Designing a small binder for endoribonuclease YbeY

A phenylalanine stood out on one helix of the target, endoribonuclease YbeY, with two tyrosines close by and charged residues on either side. That was the site facing our 89-residue minibinder.

The target sequence: MPIKVFNNQDKVKLNNRSVVEYLPDIEDKLCLEKDSIYNIIFVDDKKIKELNKKYRNADRTTDVLSFRYSKKDTDIFVSTETAKYNAKFYKEEFNIEILRLIIHGILHALDFTDYSKKTKEKMWNKQEQTLKCILH

The starting binder: MSREERARALAALLKSDPERAREFLASVLGVSESSVTFFRHFDAAQVKAGSHKFRVFEDGVVEQMRGSTMTEEDLERLLEAFERRFLGR

This is the structural model for those sequences.
Amino acid sequence: MPIKVFNNQDKVKLNNRSVVEYLPDIEDKLCLEKDSIYNIIFVDDKKIKELNKKYRNADRTTDVLSFRYSKKDTDIFVSTETAKYNAKFYKEEFNIEILRLIIHGILHALDFTDYSKKTKEKMWNKQEQTLKCILH
Amino acid sequence: MSREERARALAALLKSDPERAREFLASVLGVSESSVTFFRHFDAAQVKAGSHKFRVFEDGVVEQMRGSTMTEEDLERLLEAFERRFLGR
């Protein structure tokens, strides 16, 4: 399986089953290569801020950070605390927001960008389309 | 003032005086006060004002959030109006 999940935080309770059961559908919808590895690493806000500062020179939190080490090896850090607040803000289920952020991080590793309004809309459209497909 | 400095001050107002921040956002963005919600988490405020959705970080970065109708021109006008009203001339 291309997508692997690691829980490196204790601030927010994760329902592993509700996340893990959708991973094969994400792999299929995004046509992920079978020999590729996408490590999803759940962290808290403190840790993701530290990573953002160290590797992006941005001393602030973020919801997801993607580090592509090769064409076949990517680490995706997801802040569960920020995901919880995003879910509250959008009035959506926490587990759906987690899946959304996983998809977002993978799309960055597939060279989708969100630097401009046009590319940002394209990435969000693909993200939401994928999410709708796997939740159907 | 720079865009960053104005945004840092807006973030500070959202923290220190939420009622004034709500009135200001509603007024400048042309929406009802009841459509303005925001809350702070860690180092940012997530703001919804009608269909406008953005995050304001304590370091002065502003990020559009998913589904927002806010243009960059809207954001610039918001920050200019904030400076005139709260930061002096």

All the structures here were computed, and every change in binding was a model's prediction rather than a measurement.

The phenylalanine was F89, and at the start the binder's F39, Q46, K48, K53 and M65 surrounded it. To one side, the binder's H41, F42 and D43 met a patch including the target's D45, K49 and T61. To the other, the binder's R66 reached the target's acidic E92, E97 and E128. Each new design was made from the best one so far, which I will call the working design.

1. The K48R/R66K change was predicted to hurt binding severely. The binder's K48 had rested against the target's F89, while R66 had formed salt bridges with the acidic cluster. Both mutations preserved charge, yet the model could no longer place the binder reliably. Lysine may lack the reach and hydrogen-bonding range of arginine, although either mutation could have been responsible.

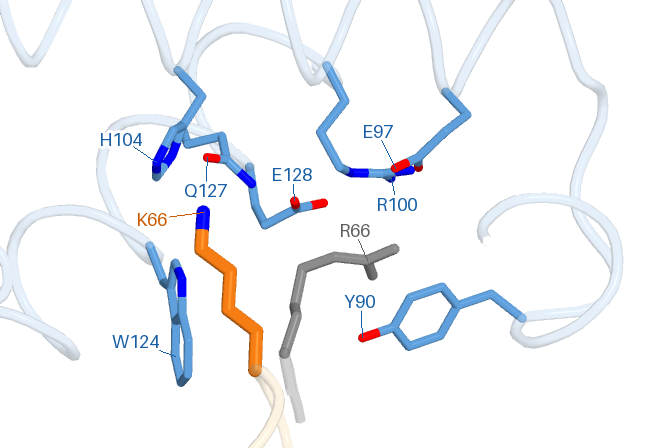
R66K laid onto the working design's pose near the target's Y90, E97 and E128, with the old side chain gray, the new one orange and target residues blue. These views use one predicted model apiece and draw its polar contacts as dashes; the text goes by what most predictions agree on, which may be fewer bonds.

2. Introduced into the binder, R40P/F42Y improved the predicted affinity. R40 had only grazed the target's Y85, and proline made no lasting contact. Y42 kept the old ring's contacts with the target's D45, K49 and T61, while the binder's H41 gained a hydrogen bond to the target's T82. Perhaps the pair settled this stretch of chain into a better position. This became the working design.

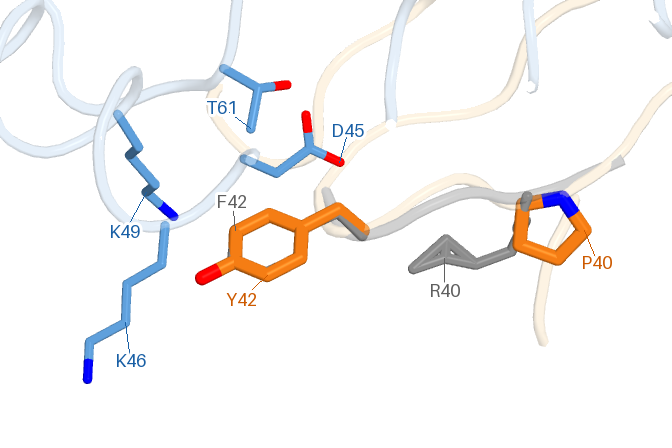
F42Y and R40P, with the target's D45, K49 and T61.

3. Compared with the working design, the binder carrying H41D/Y42E/D59W showed a large loss of predicted affinity. Its placement was too uncertain to read new contacts. Two rings near the target's D45 had become acids, which would be expected to repel it, and the binder's D59 could no longer form its salt bridge with the target's R60.

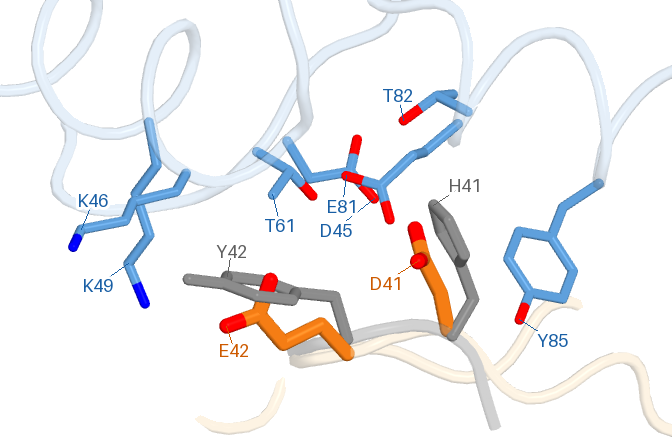
H41D and Y42E laid onto the working design's pose, near the target's D45, T82 and Y85.

4. The V61W/S68E change weakened predicted binding. Tryptophan touched the target's R60, as valine had, and binder position 68 stayed out of contact. Farther away, the binder's R66 lost its salt bridge to the target's E128, so the larger ring may have shifted the fit.

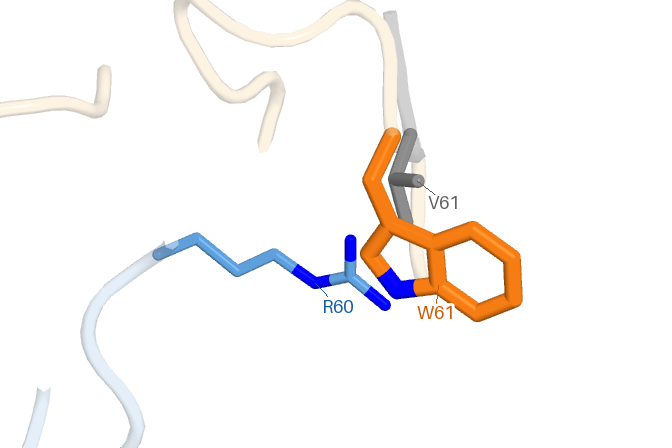
V61W beside the target's R60.

5. With V28S/H41D/K48T/F57Y, predicted affinity was badly compromised. The binder's D41 lost histidine's hydrogen bond to the target's T82 and sat near the like charge of D45. T48 still touched the target's F89 but no longer bonded to its backbone, and position 28 made no contact. Y57 gained a hydrogen bond to the backbone of the target's T61, apparently too little to compensate.

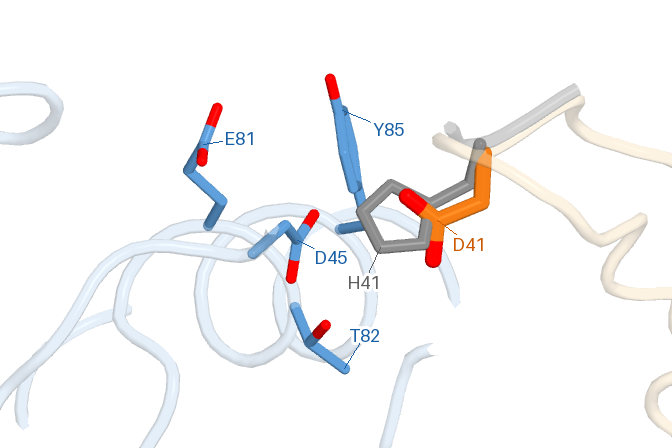
H41D among the target's D45, E81, T82 and Y85.

6. Against the working design, F39Y/K53G/F57T/R66W showed a steep drop in predicted affinity. No dependable arrangement of the complex emerged. Tryptophan could not replace R66's salt bridges, glycine removed the side chain by which K53 had touched the target's F89, and threonine removed a ring from beside the target's R60. Any of these could have contributed.

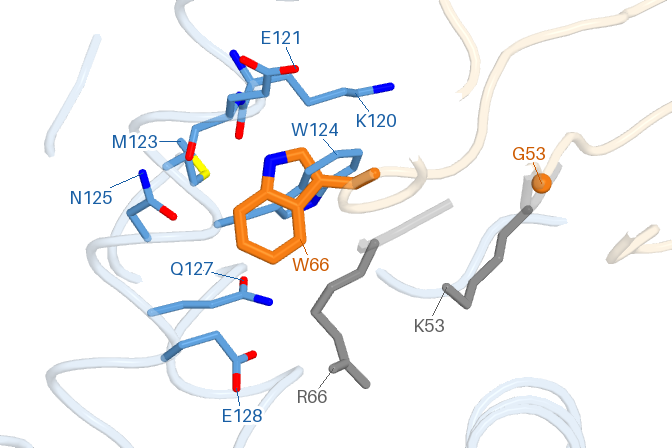
R66W and K53G laid onto the working design's pose, with the target's K120, W124 and E128.

7. The Y42N/R55H/D59F change was also predicted to hurt binding greatly, and the model found no convincing way to dock the binder. It had given up the ring against the target's D45 and T61, the arginine that hydrogen-bonded to N86, and the acid paired with R60.

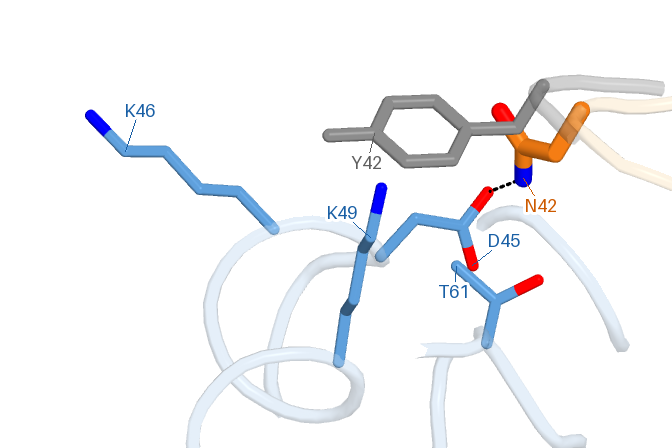
Y42N with the target's D45, K49 and T61.

8. Introduced together, R3Q/L29V/F39M/Q46L raised the predicted affinity. Binder positions 3 and 29 had no steady contact with the target. F39 had by now only brushed the target's K88, whereas flexible methionine lay along Y85, K88 and F89. L46 traded glutamine's hydrogen bond to the target's N86 for contact with Y85, and still touched F89. The binder's H41 and K48 also lost hydrogen bonds, which suggested that covering this aromatic surface with nonpolar side chains was worth more. All four mutations were carried forward.

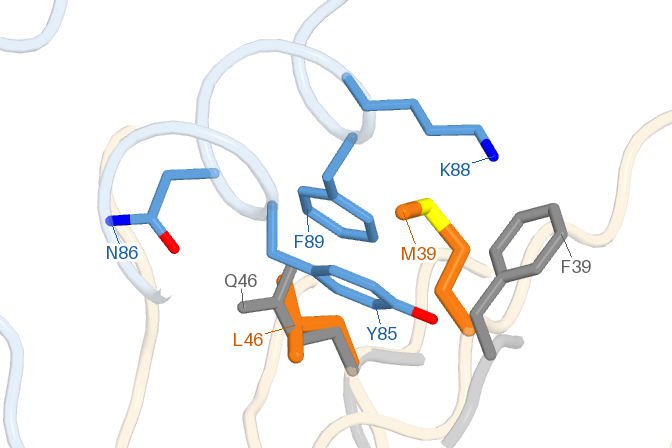
Q46L and F39M against the target's Y85, N86, K88 and F89.

9. Relative to this new working design, the binder carrying V47A/K48R/F57W/D59Y lost much of its predicted affinity. Positions 47 and 48 kept their contacts with the target's F89, but the grip on its R60 came apart. W57 lay against the target's T62 instead, Y59 lost the salt bridge, and the binder's V61 lost contact too. The binder's R66 also let go of the target's E97.

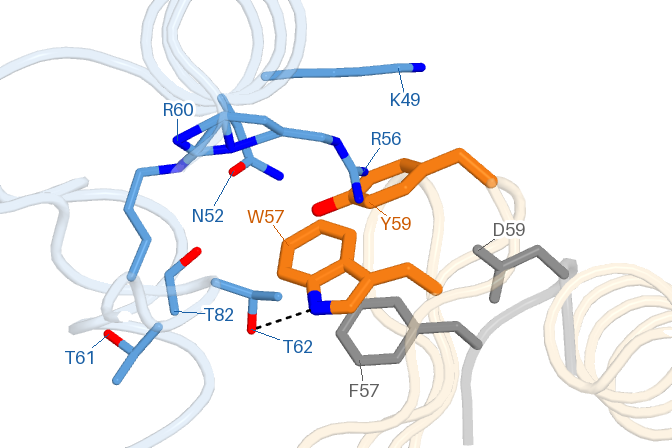
F57W and D59Y around the target's R60, T61 and T62.

10. The F38I/K53V/E83R change helped predicted binding. Binder positions 38 and 83 made no steady contact before or after. K53 had been just skimming the target's Y90, while valine settled against F89, and the binder's T37 joined it there. The binder's H41 lost contact with the target's T82. Fuller burial of F89 was a plausible explanation, though valine was never tested alone. This became the working design.

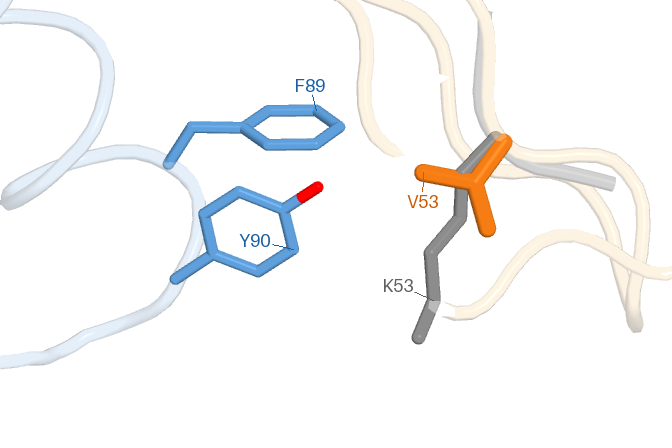
K53V next to the target's F89 and Y90.

11. Placed in the binder, M39E/F57V/E63Q lowered the predicted affinity. E39 gained a salt bridge to the target's K88 but lost methionine's contact with F89. V57 still touched the target's R60, and Q63 remained out of contact. The binder's R55 switched its hydrogen bonding from the target's N86 to T61. An exposed salt bridge may have been a poor trade for nonpolar contact.

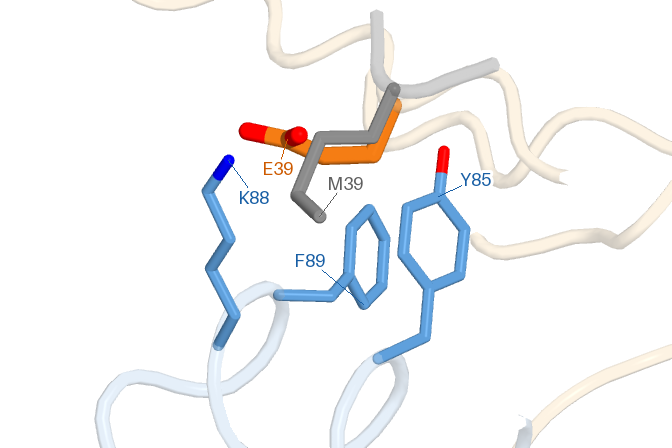
M39E with the target's Y85, K88 and F89.

12. Compared with the working design, D43E/E63W/M65I showed a sharp loss of predicted affinity. The model could not settle on a bound position. The binder's D43 had paired with the target's K49 and hydrogen-bonded to both the side chain and backbone of T61, a geometry that the longer glutamate might not fit. M65, which had covered the target's F89 and Y90, changed too, so the cause remained open.

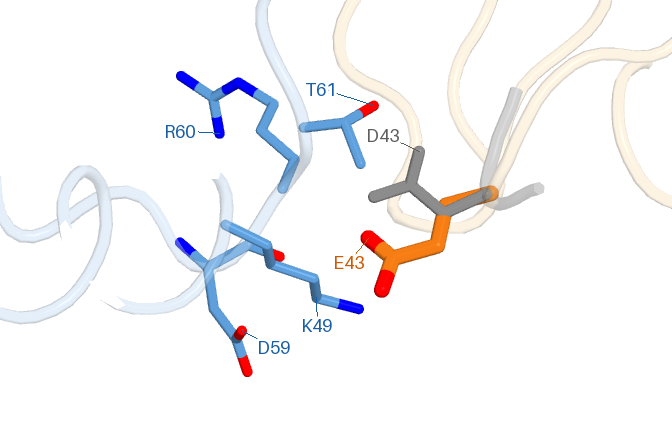
D43E laid onto the working design's pose, beside the target's K49, R60 and T61.

13. The P40I/F57D/Q64R/R66K change was predicted to damage binding heavily, again leaving the binder's position unresolved. P40 and Q64 had made only glancing contacts, whereas F57 had lain against the target's R60 and R66 had engaged its acidic cluster. As in design 1, lysine appeared unable to stand in for arginine, but again it came with other mutations.

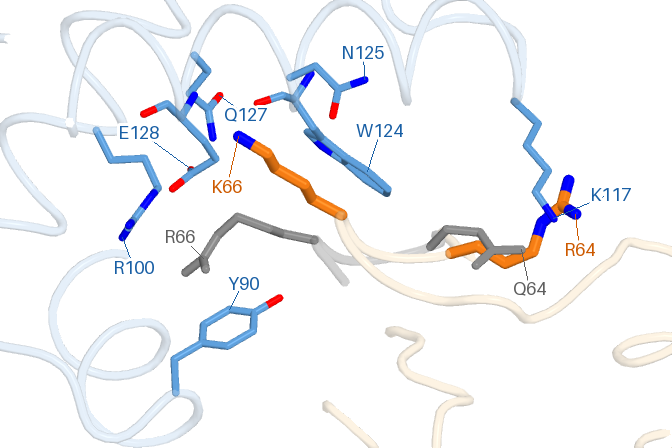
R66K and Q64R laid onto the working design's pose, near the target's Y90, W124 and E128.

14. Introducing Y42F/E63Q/M65F gave a greatly reduced predicted affinity. Without its hydroxyl, the binder's residue 42 kept the target's T61 but lost D45. Q63 made no contact. F65 added the target's N86 to methionine's old contacts, yet the binder's R55 lost its hydrogen bond to N86, and R66 lost the target's E128. The rigid ring may have displaced its neighbors.

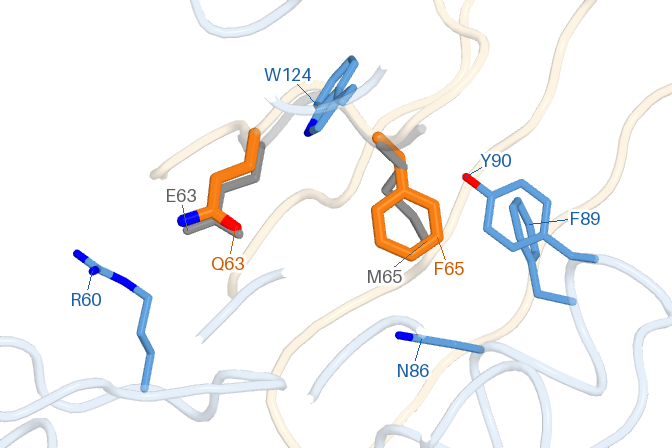
M65F and E63Q, with the target's N86, F89 and Y90.

15. Beside the working design, the binder carrying H41V/L46I/F57Y/Q64I showed a large fall in predicted affinity. H41 had been hydrogen-bonding to the target's D45 and touching E81 and Y85, and valine kept only Y85. I46 and Y57 held their old contacts, while I64 made none. The binder's M65 also slipped off the target's F89, and R55 lost its bond to N86, suggesting a wider loosening.

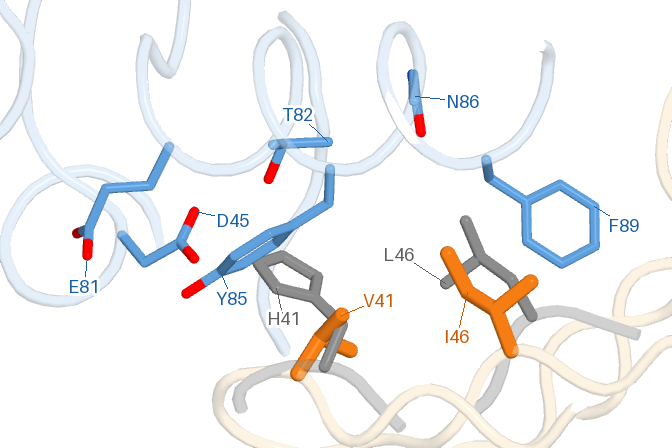
H41V and L46I near the target's D45, Y85 and F89.

16. The M39I/Y42K/L46P change hurt predicted binding. K42 formed salt bridges with the target's D45 and E81 but left T61, and I39 no longer reached the target's Y85. P46 still touched the target's F89, though proline tends to disrupt a strand. The binder's R55 moved from the target's N86 to its D63. The added charge pairs did not rescue the design.

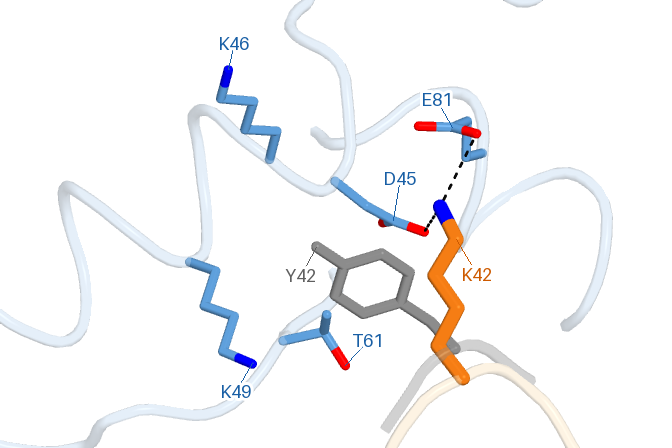
Y42K with the target's D45, T61 and E81.

17. With H41F/V47L/F57Y in the binder, predicted affinity declined. F41 kept contact with the target's Y85 but could not hydrogen-bond to D45, and the binder's D43 lost its salt bridge to the target's K49. L47 remained at the fringe, and Y57 again bonded to the backbone of the target's T61. A ring alone seemed insufficient at position 41.

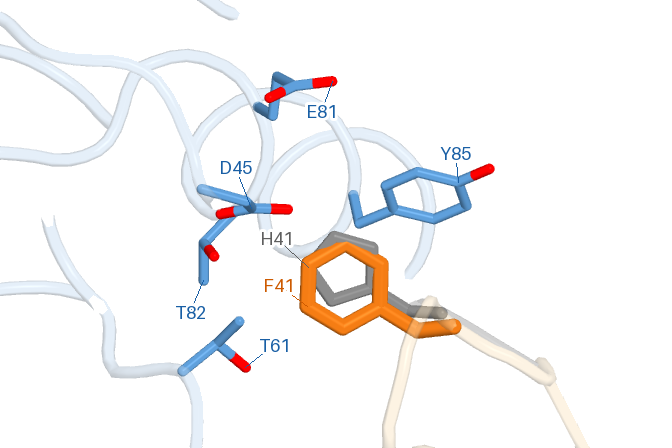
H41F among the target's D45, E81 and Y85.

18. In comparison to the working design, the binder carrying D43H/L46A showed a major loss of predicted affinity. H43 only grazed the target's K49, with the salt bridge and the hydrogen bonds to T61 gone. A46 still touched the target's F89, and both it and the binder's M39 gained backbone hydrogen bonds to Y85. Losing aspartate's network was the likeliest cause, although R66 also lost some contact with the target's E128.

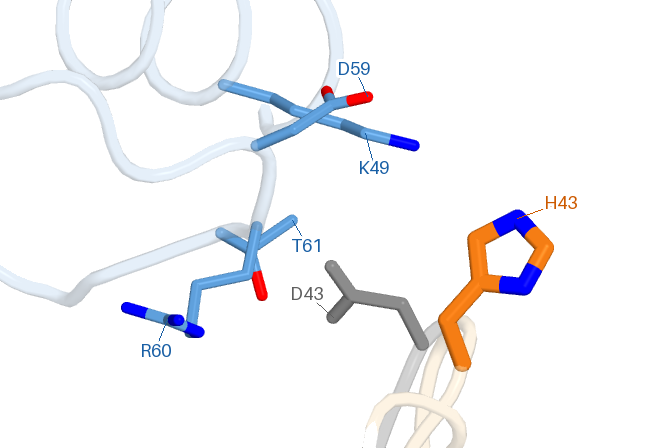
D43H beside the target's K49, R60 and T61.

The best overall was design 10, which combined R40P/F42Y, R3Q/L29V/F39M/Q46L and F38I/K53V/E83R. It had a confidently modelled interface and was predicted to bind far better than the starting binder.

Its sequence: MSQEERARALAALLKSDPERAREFLASVVGVSESSVTIMPHYDAALVKAGSHVFRVFEDGVVEQMRGSTMTEEDLERLLEAFRRRFLGR

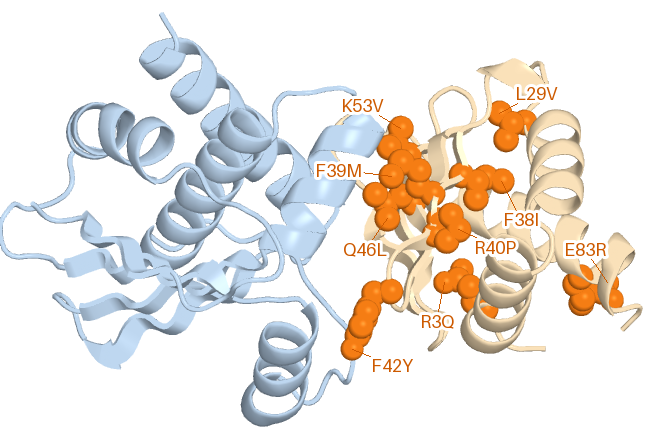
The final complex, with the target pale blue, the binder pale orange and the side chains that differ from the start as orange spheres.

So what did this target want? Mutations always came in groups, so the lessons for single positions were inferences. Around the target's F89, the predictions favored nonpolar, nonaromatic side chains: the binder's M39, L46, V53 and M65, supported by T37 and K48.

On one flank they favored histidine at binder position 41, able to hydrogen-bond while touching the target's Y85, tyrosine at 42, and a short aspartate at 43 for the target's K49 and T61. The binder's F57, D59 and V61 held the target's R60, and R55 bonded to its N86. On the other flank they favored arginine at 66, facing the target's E92, E97 and E128.

The predictions argued against acids near the target's D45, bulkier rings around its R60, and giving up nonpolar contact for a new salt bridge. Even mild-looking swaps, such as D43E and R66K, appeared only in designs predicted to bind much less well.